Nanobody variants against a CheY-like response regulator

The surface this nanobody covers is mainly the target's C-terminal helix, a largely hydrophobic face with charged residues at its edge, along with neighbouring loops and both ends of the chain. The target comes from a Candidatus Brocadiales response regulator made up of a CheY-like receiver domain and a winged-helix DNA-binding domain.

Target sequence: MNTILVVDDNTNICYMMKHYLEEMKYDVITSHSGMDALEKVKNLKPDVMLLDIVMTGMGGLEVLRRVRLFDKDIGIIMISGLLDNTFSKTAFENGADEYITKPFDLDHLHECILVDLIMRSKQ

Starting nanobody (VHH): QLQLVESGGGLVQAGGSLRLSCTASGSELTMGWFRQGPGKEREFVAVILVNESRQYYVDSVKGRFTISRDNAKNTLYLQMNSLKSEDTAVYYCAAIRYKNGEVQLYWGKGTRVTVSS

The predicted pose of the binder on its target:
Amino acid sequence: MNTILVVDDNTNICYMMKHYLEEMKYDVITSHSGMDALEKVKNLKPDVMLLDIVMTGMGGLEVLRRVRLFDKDIGIIMISGLLDNTFSKTAFENGADEYITKPFDLDHLHECILVDLIMRSKQ
Amino acid sequence: QLQLVESGGGLVQAGGSLRLSCTASGSELTMGWFRQGPGKEREFVAVILVNESRQYYVDSVKGRFTISRDNAKNTLYLQMNSLKSEDTAVYYCAAIRYKNGEVQLYWGKGTRVTVSS
């Protein structure tokens, strides 16, 4: 059973994503802030994090940067409503595995999760 | 049960090329290559999406290895060029899919690649 952390300060998006991923038989953890996300990565060691860029307080790019200081194994998929290419370049430079713009195809999102799981497989 | 069968391994001189193949008994698979060198843990090499739109590589093989697939034949390929002695390993095909409410990860038996100096 793989664990997915969904990070978005919009609780409706978190619940929509949680419902979708739980129907796909993932264990899902949600977080609504950057600081809470950092604690959950450190303490719960999810396999993949879905990380929104634009959040109040600590934004997703800062969460990404801080997570990579202590966890290089977690898969990180950035999710953004922003069309600016600068954010995607920064995300990849800081160690994101993928950058997906909203709106996105849920089947495509799920394949990105599978890519992260296979890339990070040690078994 | 999904089966993965690799082929194309062998002995090759440094600077040479080999093409690996992996045939799957199923379709709609995210597939990739891993390798395990002597005394080392298995490491990621490359992965390709079902629709072939994206490919991912470990840094040490970028520009030298090309992953591809033929969905009509359920076959994954790895073109390996400019081979180095550090590429010597058993190469494993891997597939992951979602079926019947489960994420399922499968491994092939491996094919051996030896790069001589």
């Amino acid at each position: 059973m793989n664990t997915i952390l969904v990070v978005d300060d919009n609780t409706n998006i978190c619940y929509m994503m949680k419902h979708y991923l739980e129907e796909m038989k993932y264990d899902v953890i949600t977080s609504h802030s950057g600081m809470d996300a950092l604690e959950k990565v450190k303490n719960l060691k999810p396999d993949v994090m879905l990380l929104d860029i634009v959040m109040t307080g600590m934004g997703g790019l800062e969460v990404l940067r801080r997570v990579r200081l202590f966890d290089k194994d977690i898969g990180i998929i950035m999710i953004s409503g922003l069309l600016d290419n600068t954010f995607s370049k920064t995300a990849f430079e800081n160690g994101a595995d993928e950058y997906i713009t909203k709106p996105f195809d849920l089947d495509h999102l799920h394949e990105c999760i599978l890519v992260d799981l296979i890339m990070r497989s040690k078994q | 049960q999904l089966q993965l069968v690799e082929s194309g391994g062998g002995l090759v001189q440094a600077g040479g090329s080999l093409r690996l193949s992996c045939t799957a008994s199923g379709s709609e698979l995210t597939m990739g290559w891993f390798r395990q060198g002597p005394g080392k843990e298995r490491e990621f090499v490359a992965v390709i999406l079902v629709n072939e739109s994206r490919q991912y590589y470990v840094d040490s093989v970028k520009g030298r290895f090309t992953i591809s697939r033929d969905n009509a034949k359920n076959t994954l390929y790895l073109q390996m060029n400019s081979l180095k002695s550090e590429d010597t390993a058993v190469y494993y095909c891997a597939a992951i899919r979602y079926k019947n409410g489960e994420v399922q990860l499968y491994w092939g038996k491996g094919t051996r690649v030896t790069v001589s100096s």

Numbering is sequential along each chain and follows no antibody scheme. Every structure and effect here is computed by comparing predicted interfaces, and none is measured. Each round makes one substitution in the template, the best design so far.

Round 1 changes A to R at position 94, at the base of the binder's CDR3 loop. The starting design has no reliable placement on the target, so the alanine's partners are unknown. Introducing arginine lowers the predicted affinity, and alanine stays. The placement remains uncertain, though such a long, charged side chain may crowd the foot of the loop.

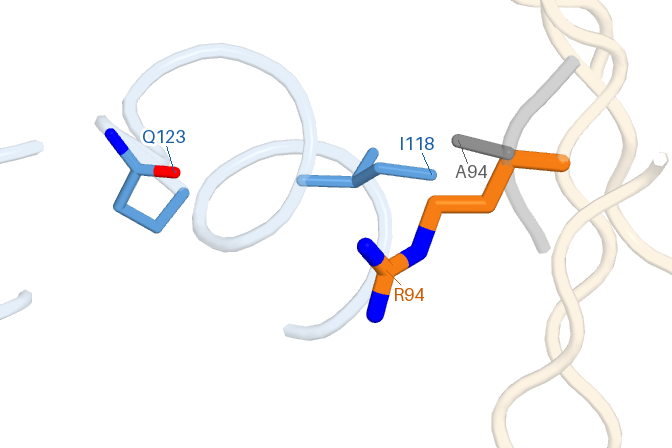
A to R at position 94, with the old side chain gray, the new one orange, and target I118 and Q123 blue. The close-ups each come from a single predicted structure, whose polar contacts are dashed; some don't hold up in repeat predictions, and the text doesn't count them.

Round 2 takes V47, which leads into the binder's CDR2 and has no assignable contacts. V to K at position 47: a predicted impairment, so the template stands. The variant also docks ambiguously. One possibility is that this strand position tolerates charge poorly.

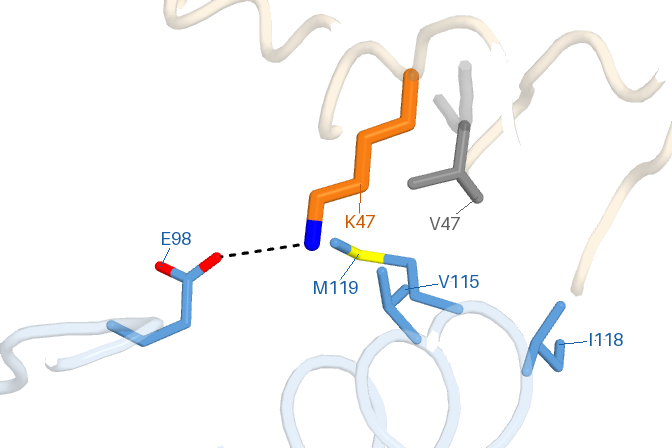
V to K at position 47, with target E98, V115, I118 and M119.

Round 3 changes Y to V at position 98, in CDR3, where the tyrosine's partners are unresolved. The variant is predicted to bind worse and is dropped. No dependable contacts explain this, although valine gives up both an aromatic ring and a hydroxyl.

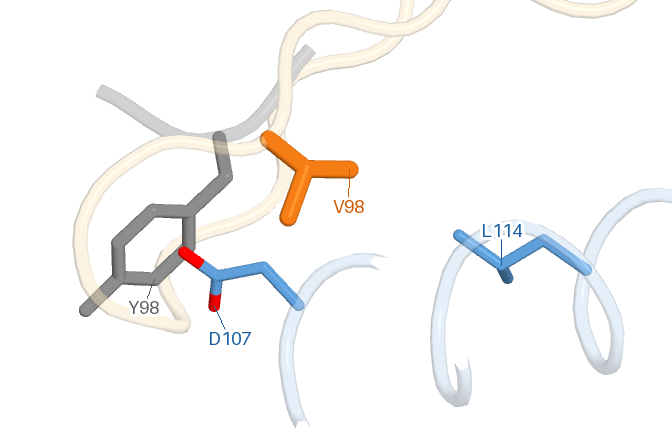
Y to V at position 98, with the old binder laid onto the new pose beside target D107 and L114.

Round 4 changes Y to R at position 56, on the strand leaving CDR2, again without known contacts. Binding is expected to stay level with the template, which keeps its tyrosine. The model is too uncertain to say what arginine touches.

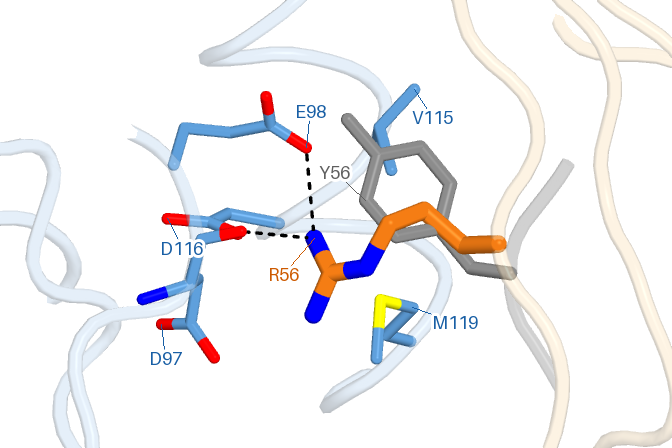
Y to R at position 56, with target D97, E98, V115, D116 and M119.

Round 5 changes R to H at position 54, in CDR2, where the arginine has no established partner. The binder carrying histidine roughly matches the template in predicted binding, and arginine stays. Its position on the target is still unsettled.

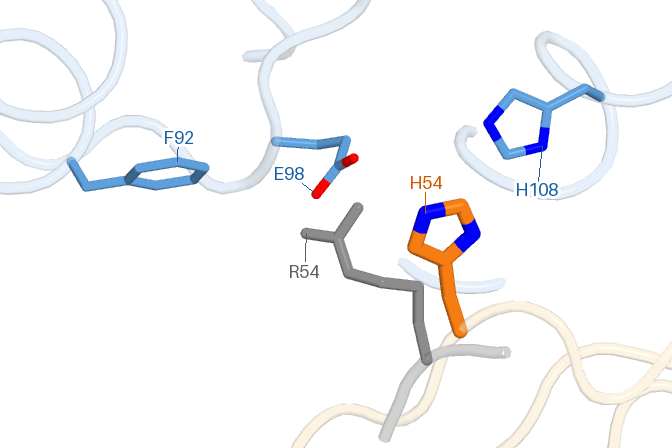
R to H at position 54, with target F92, E98 and H108.

Round 6 changes L to E at position 105, late in CDR3, where the leucine's contacts are unknown. Introducing glutamate lowers the predicted affinity, so it is set aside. No trustworthy complex emerges, but the result suggests that a nonpolar side chain suits this position better than an acid.

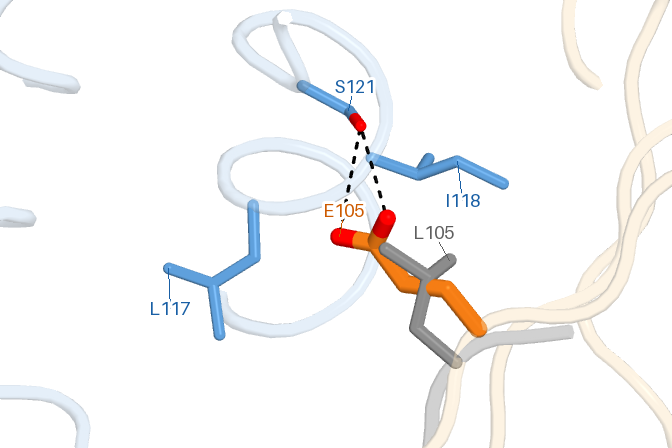
L to E at position 105, with target L117, I118 and S121.

Round 7 takes the binder's V103, another CDR3 residue with unresolved partners. V to G at position 103: a computed loss, and valine stays. The docking remains unclear. Removing the side chain may cost hydrophobic surface or loosen the loop.

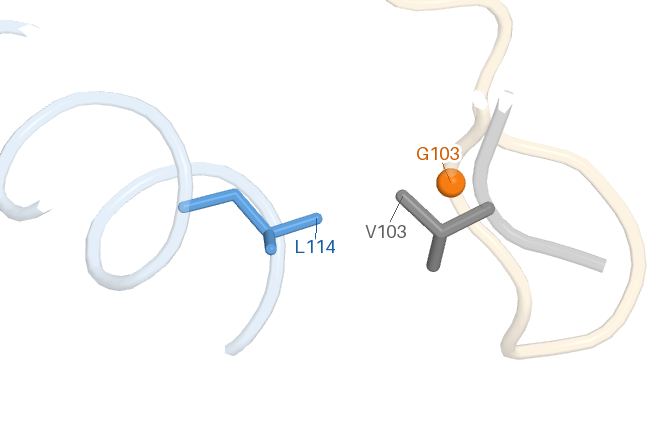
V to G at position 103, with the old binder laid onto the new pose beside target L114.

Round 8 changes R to G at position 54, removing the CDR2 arginine whose contacts are undetermined. The variant is predicted to bind about equally, and the template is unchanged. It too lacks a settled placement. Together with the histidine result, this suggests that the side chain contributes little in the starting design.

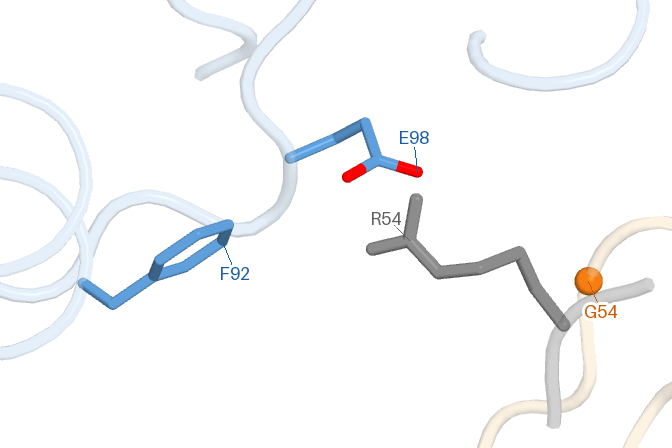
R to G at position 54, with target F92 and E98.

Round 9 changes L to F at position 105, replacing the CDR3 leucine that has no defined partner. Binding is expected to increase greatly, and the variant becomes the template. The complex is now well defined, with the binder's F105 resting against Q123, the last residue of the target chain. A flat aromatic ring probably offers a broader, stiffer packing surface than leucine, though this contact alone may not explain so large a gain.

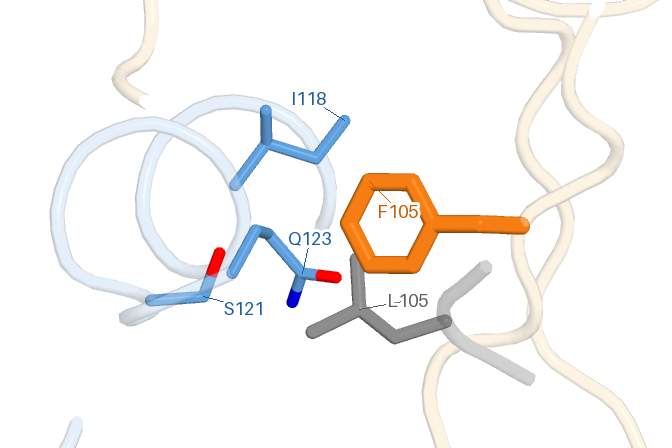
L to F at position 105, with target I118, S121 and Q123.

Round 10 changes V to L at position 103, where the valine now lies against target L114 and L117. The binder carrying leucine roughly matches the template in predicted binding, so valine stays. Leucine meets target L117 and I118. Elsewhere, binder R54 and Y98 gain hydrogen bonds to target H108 and the M24 backbone, while binder T30 and R42 lose theirs to target E111 and Q123. These changes may cancel, and either aliphatic side chain seems to suit this hydrophobic patch.

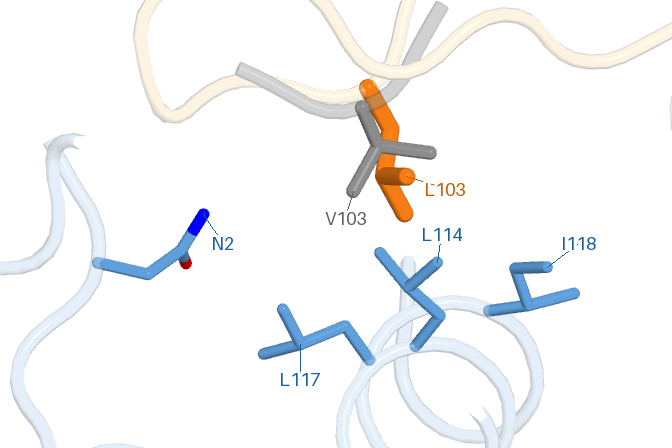
V to L at position 103, with target N2, L114, L117 and I118.

Round 11 takes T30 in the binder's CDR1, which hydrogen-bonds to target E111. T to Y at position 30: a predicted wash, and threonine stays. Tyrosine trades that bond for packing against target L114 and I118. Binder R54 gains a salt bridge to target E111, but binder R42 loses its hold on target Q123, so the interface seems to be rearranged without net benefit.

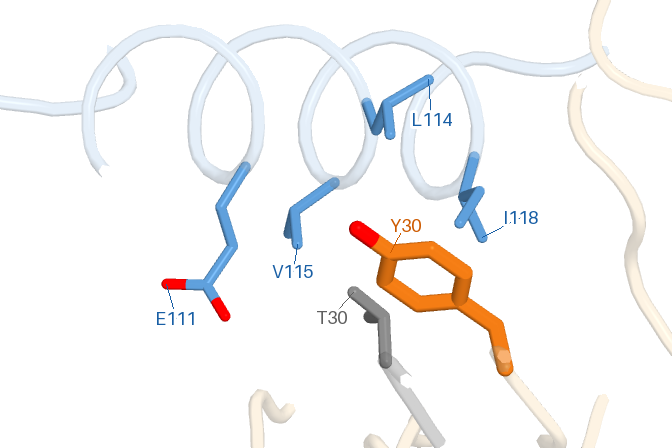
T to Y at position 30, with target E111, L114, V115 and I118.

Round 12 changes F to S at position 105, where the ring rests on target Q123. The variant is predicted to bind far worse, and phenylalanine stays. Serine makes no lasting contact, and the binder's R42 backbone bond and W107 packing with Q123 also disappear. The ring probably supports a whole cluster of contacts around the target's C-terminus.

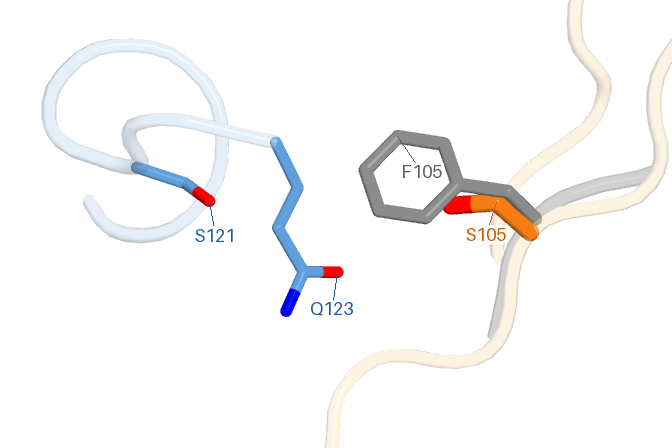
F to S at position 105, with target S121 and Q123.

Round 13 changes T to S at position 30, taking a methyl group from the residue that bonds to target E111. Binding is expected to stay level, and the template stands. Serine finds no steady partner and the binder shifts, gaining a salt bridge from its R54 to target E111 while losing contacts from its F34 and R42. As with tyrosine, the threonine's hydrogen bond appears replaceable.

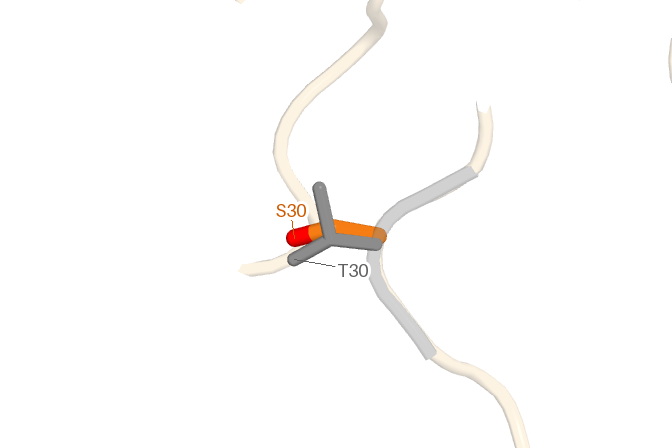
T to S at position 30, with the old binder laid onto the new pose and no target residue near enough to draw.

Round 14 changes I to Y at position 96, a CDR3 residue that sits against target L114 and I118. The binder carrying tyrosine underperforms the template in predicted binding and is dropped. Tyrosine keeps the contact with I118 but loses L114, and binder R42 no longer packs against target Q123. A branched aliphatic side chain likely fits these adjacent helical turns better than a long, polar-tipped ring.

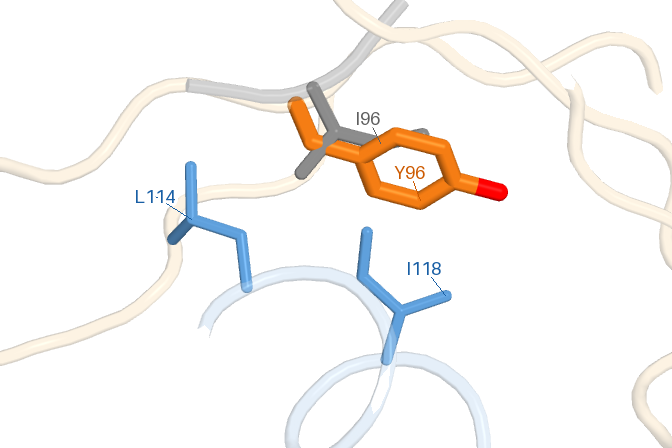
I to Y at position 96, with target L114 and I118.

Round 15 changes R to Q at position 97, in CDR3, where the arginine only grazes target L114. Introducing glutamine raises the predicted affinity, and this variant becomes the template. Glutamine's own contact is just as marginal, but its neighbour Y98 now packs against target N2 and hydrogen-bonds to that residue's backbone. The benefit is probably indirect, with a shorter, neutral side chain letting the loop settle against the target's N-terminus.

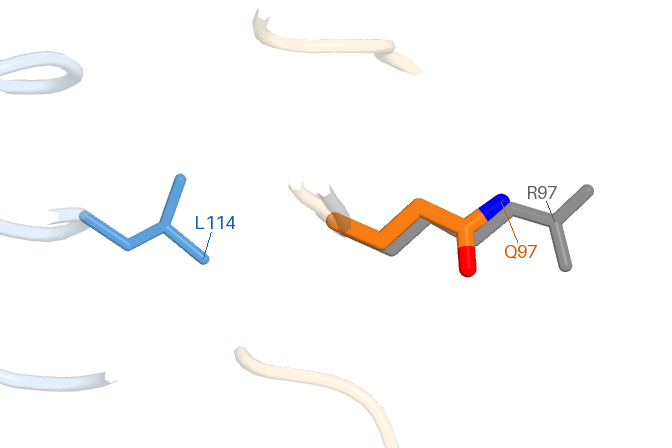
R to Q at position 97, with target L114.

Round 16 takes V50 in the binder's CDR2, which touches target E111 and hydrogen-bonds to it through its own backbone. V to K at position 50: a predicted improvement, and lysine is carried forward. It makes the same contacts, so they do not explain the gain. Its positive charge may complement the acidic E111, although no salt bridge is modelled.

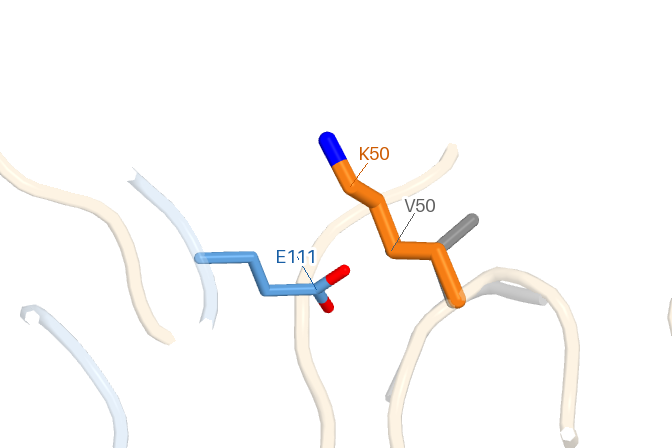
V to K at position 50, with target E111.

The best design overall combines L to F at position 105, R to Q at position 97 and V to K at position 50. It has a confidently modelled interface and is predicted to bind far better than the start.

Final nanobody: QLQLVESGGGLVQAGGSLRLSCTASGSELTMGWFRQGPGKEREFVAVILKNESRQYYVDSVKGRFTISRDNAKNTLYLQMNSLKSEDTAVYYCAAIQYKNGEVQFYWGKGTRVTVSS

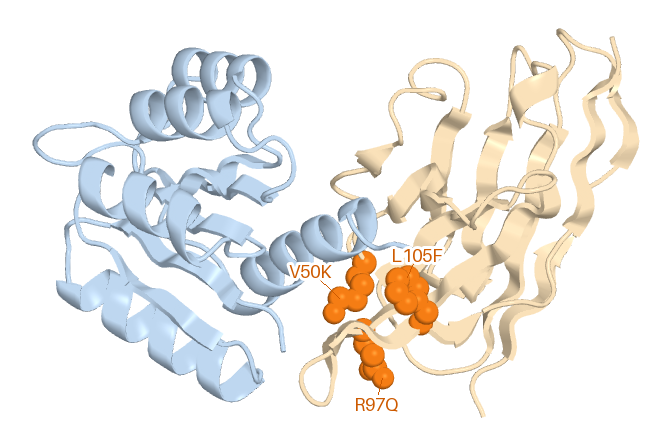
The whole final complex, with the target pale blue, the binder pale orange and the side chains that differ from the start as orange spheres.

The predictions favor a binder that covers the target's helical L114, V115, L117, I118 and M119 with nonpolar surface, supplied here by binder F34, F44, V47, Y56, I96, Y98 and V103. Among the residues tried, they prefer isoleucine at binder position 96, valine at 47, tyrosine at 98, and valine or leucine at 103. The strongest preference is for phenylalanine at 105, which joins binder F34, R42 and W107 around target Q123.

At the polar rim, they favor lysine at binder position 50, beside target E111, and neutral glutamine at 97, with binder Y98 bonding to the backbone of target N2 and K25. Binder R54 and Y56 pair with target E98 in the final model, but their substitutions were neutral and were tried only while the placement was uncertain. Binder position 30 accepts threonine, serine or tyrosine. The choices to avoid in the binder are serine or glutamate at 105, tyrosine at 96 and, on less certain structural grounds, arginine at 94, lysine at 47, valine at 98 and glycine at 103.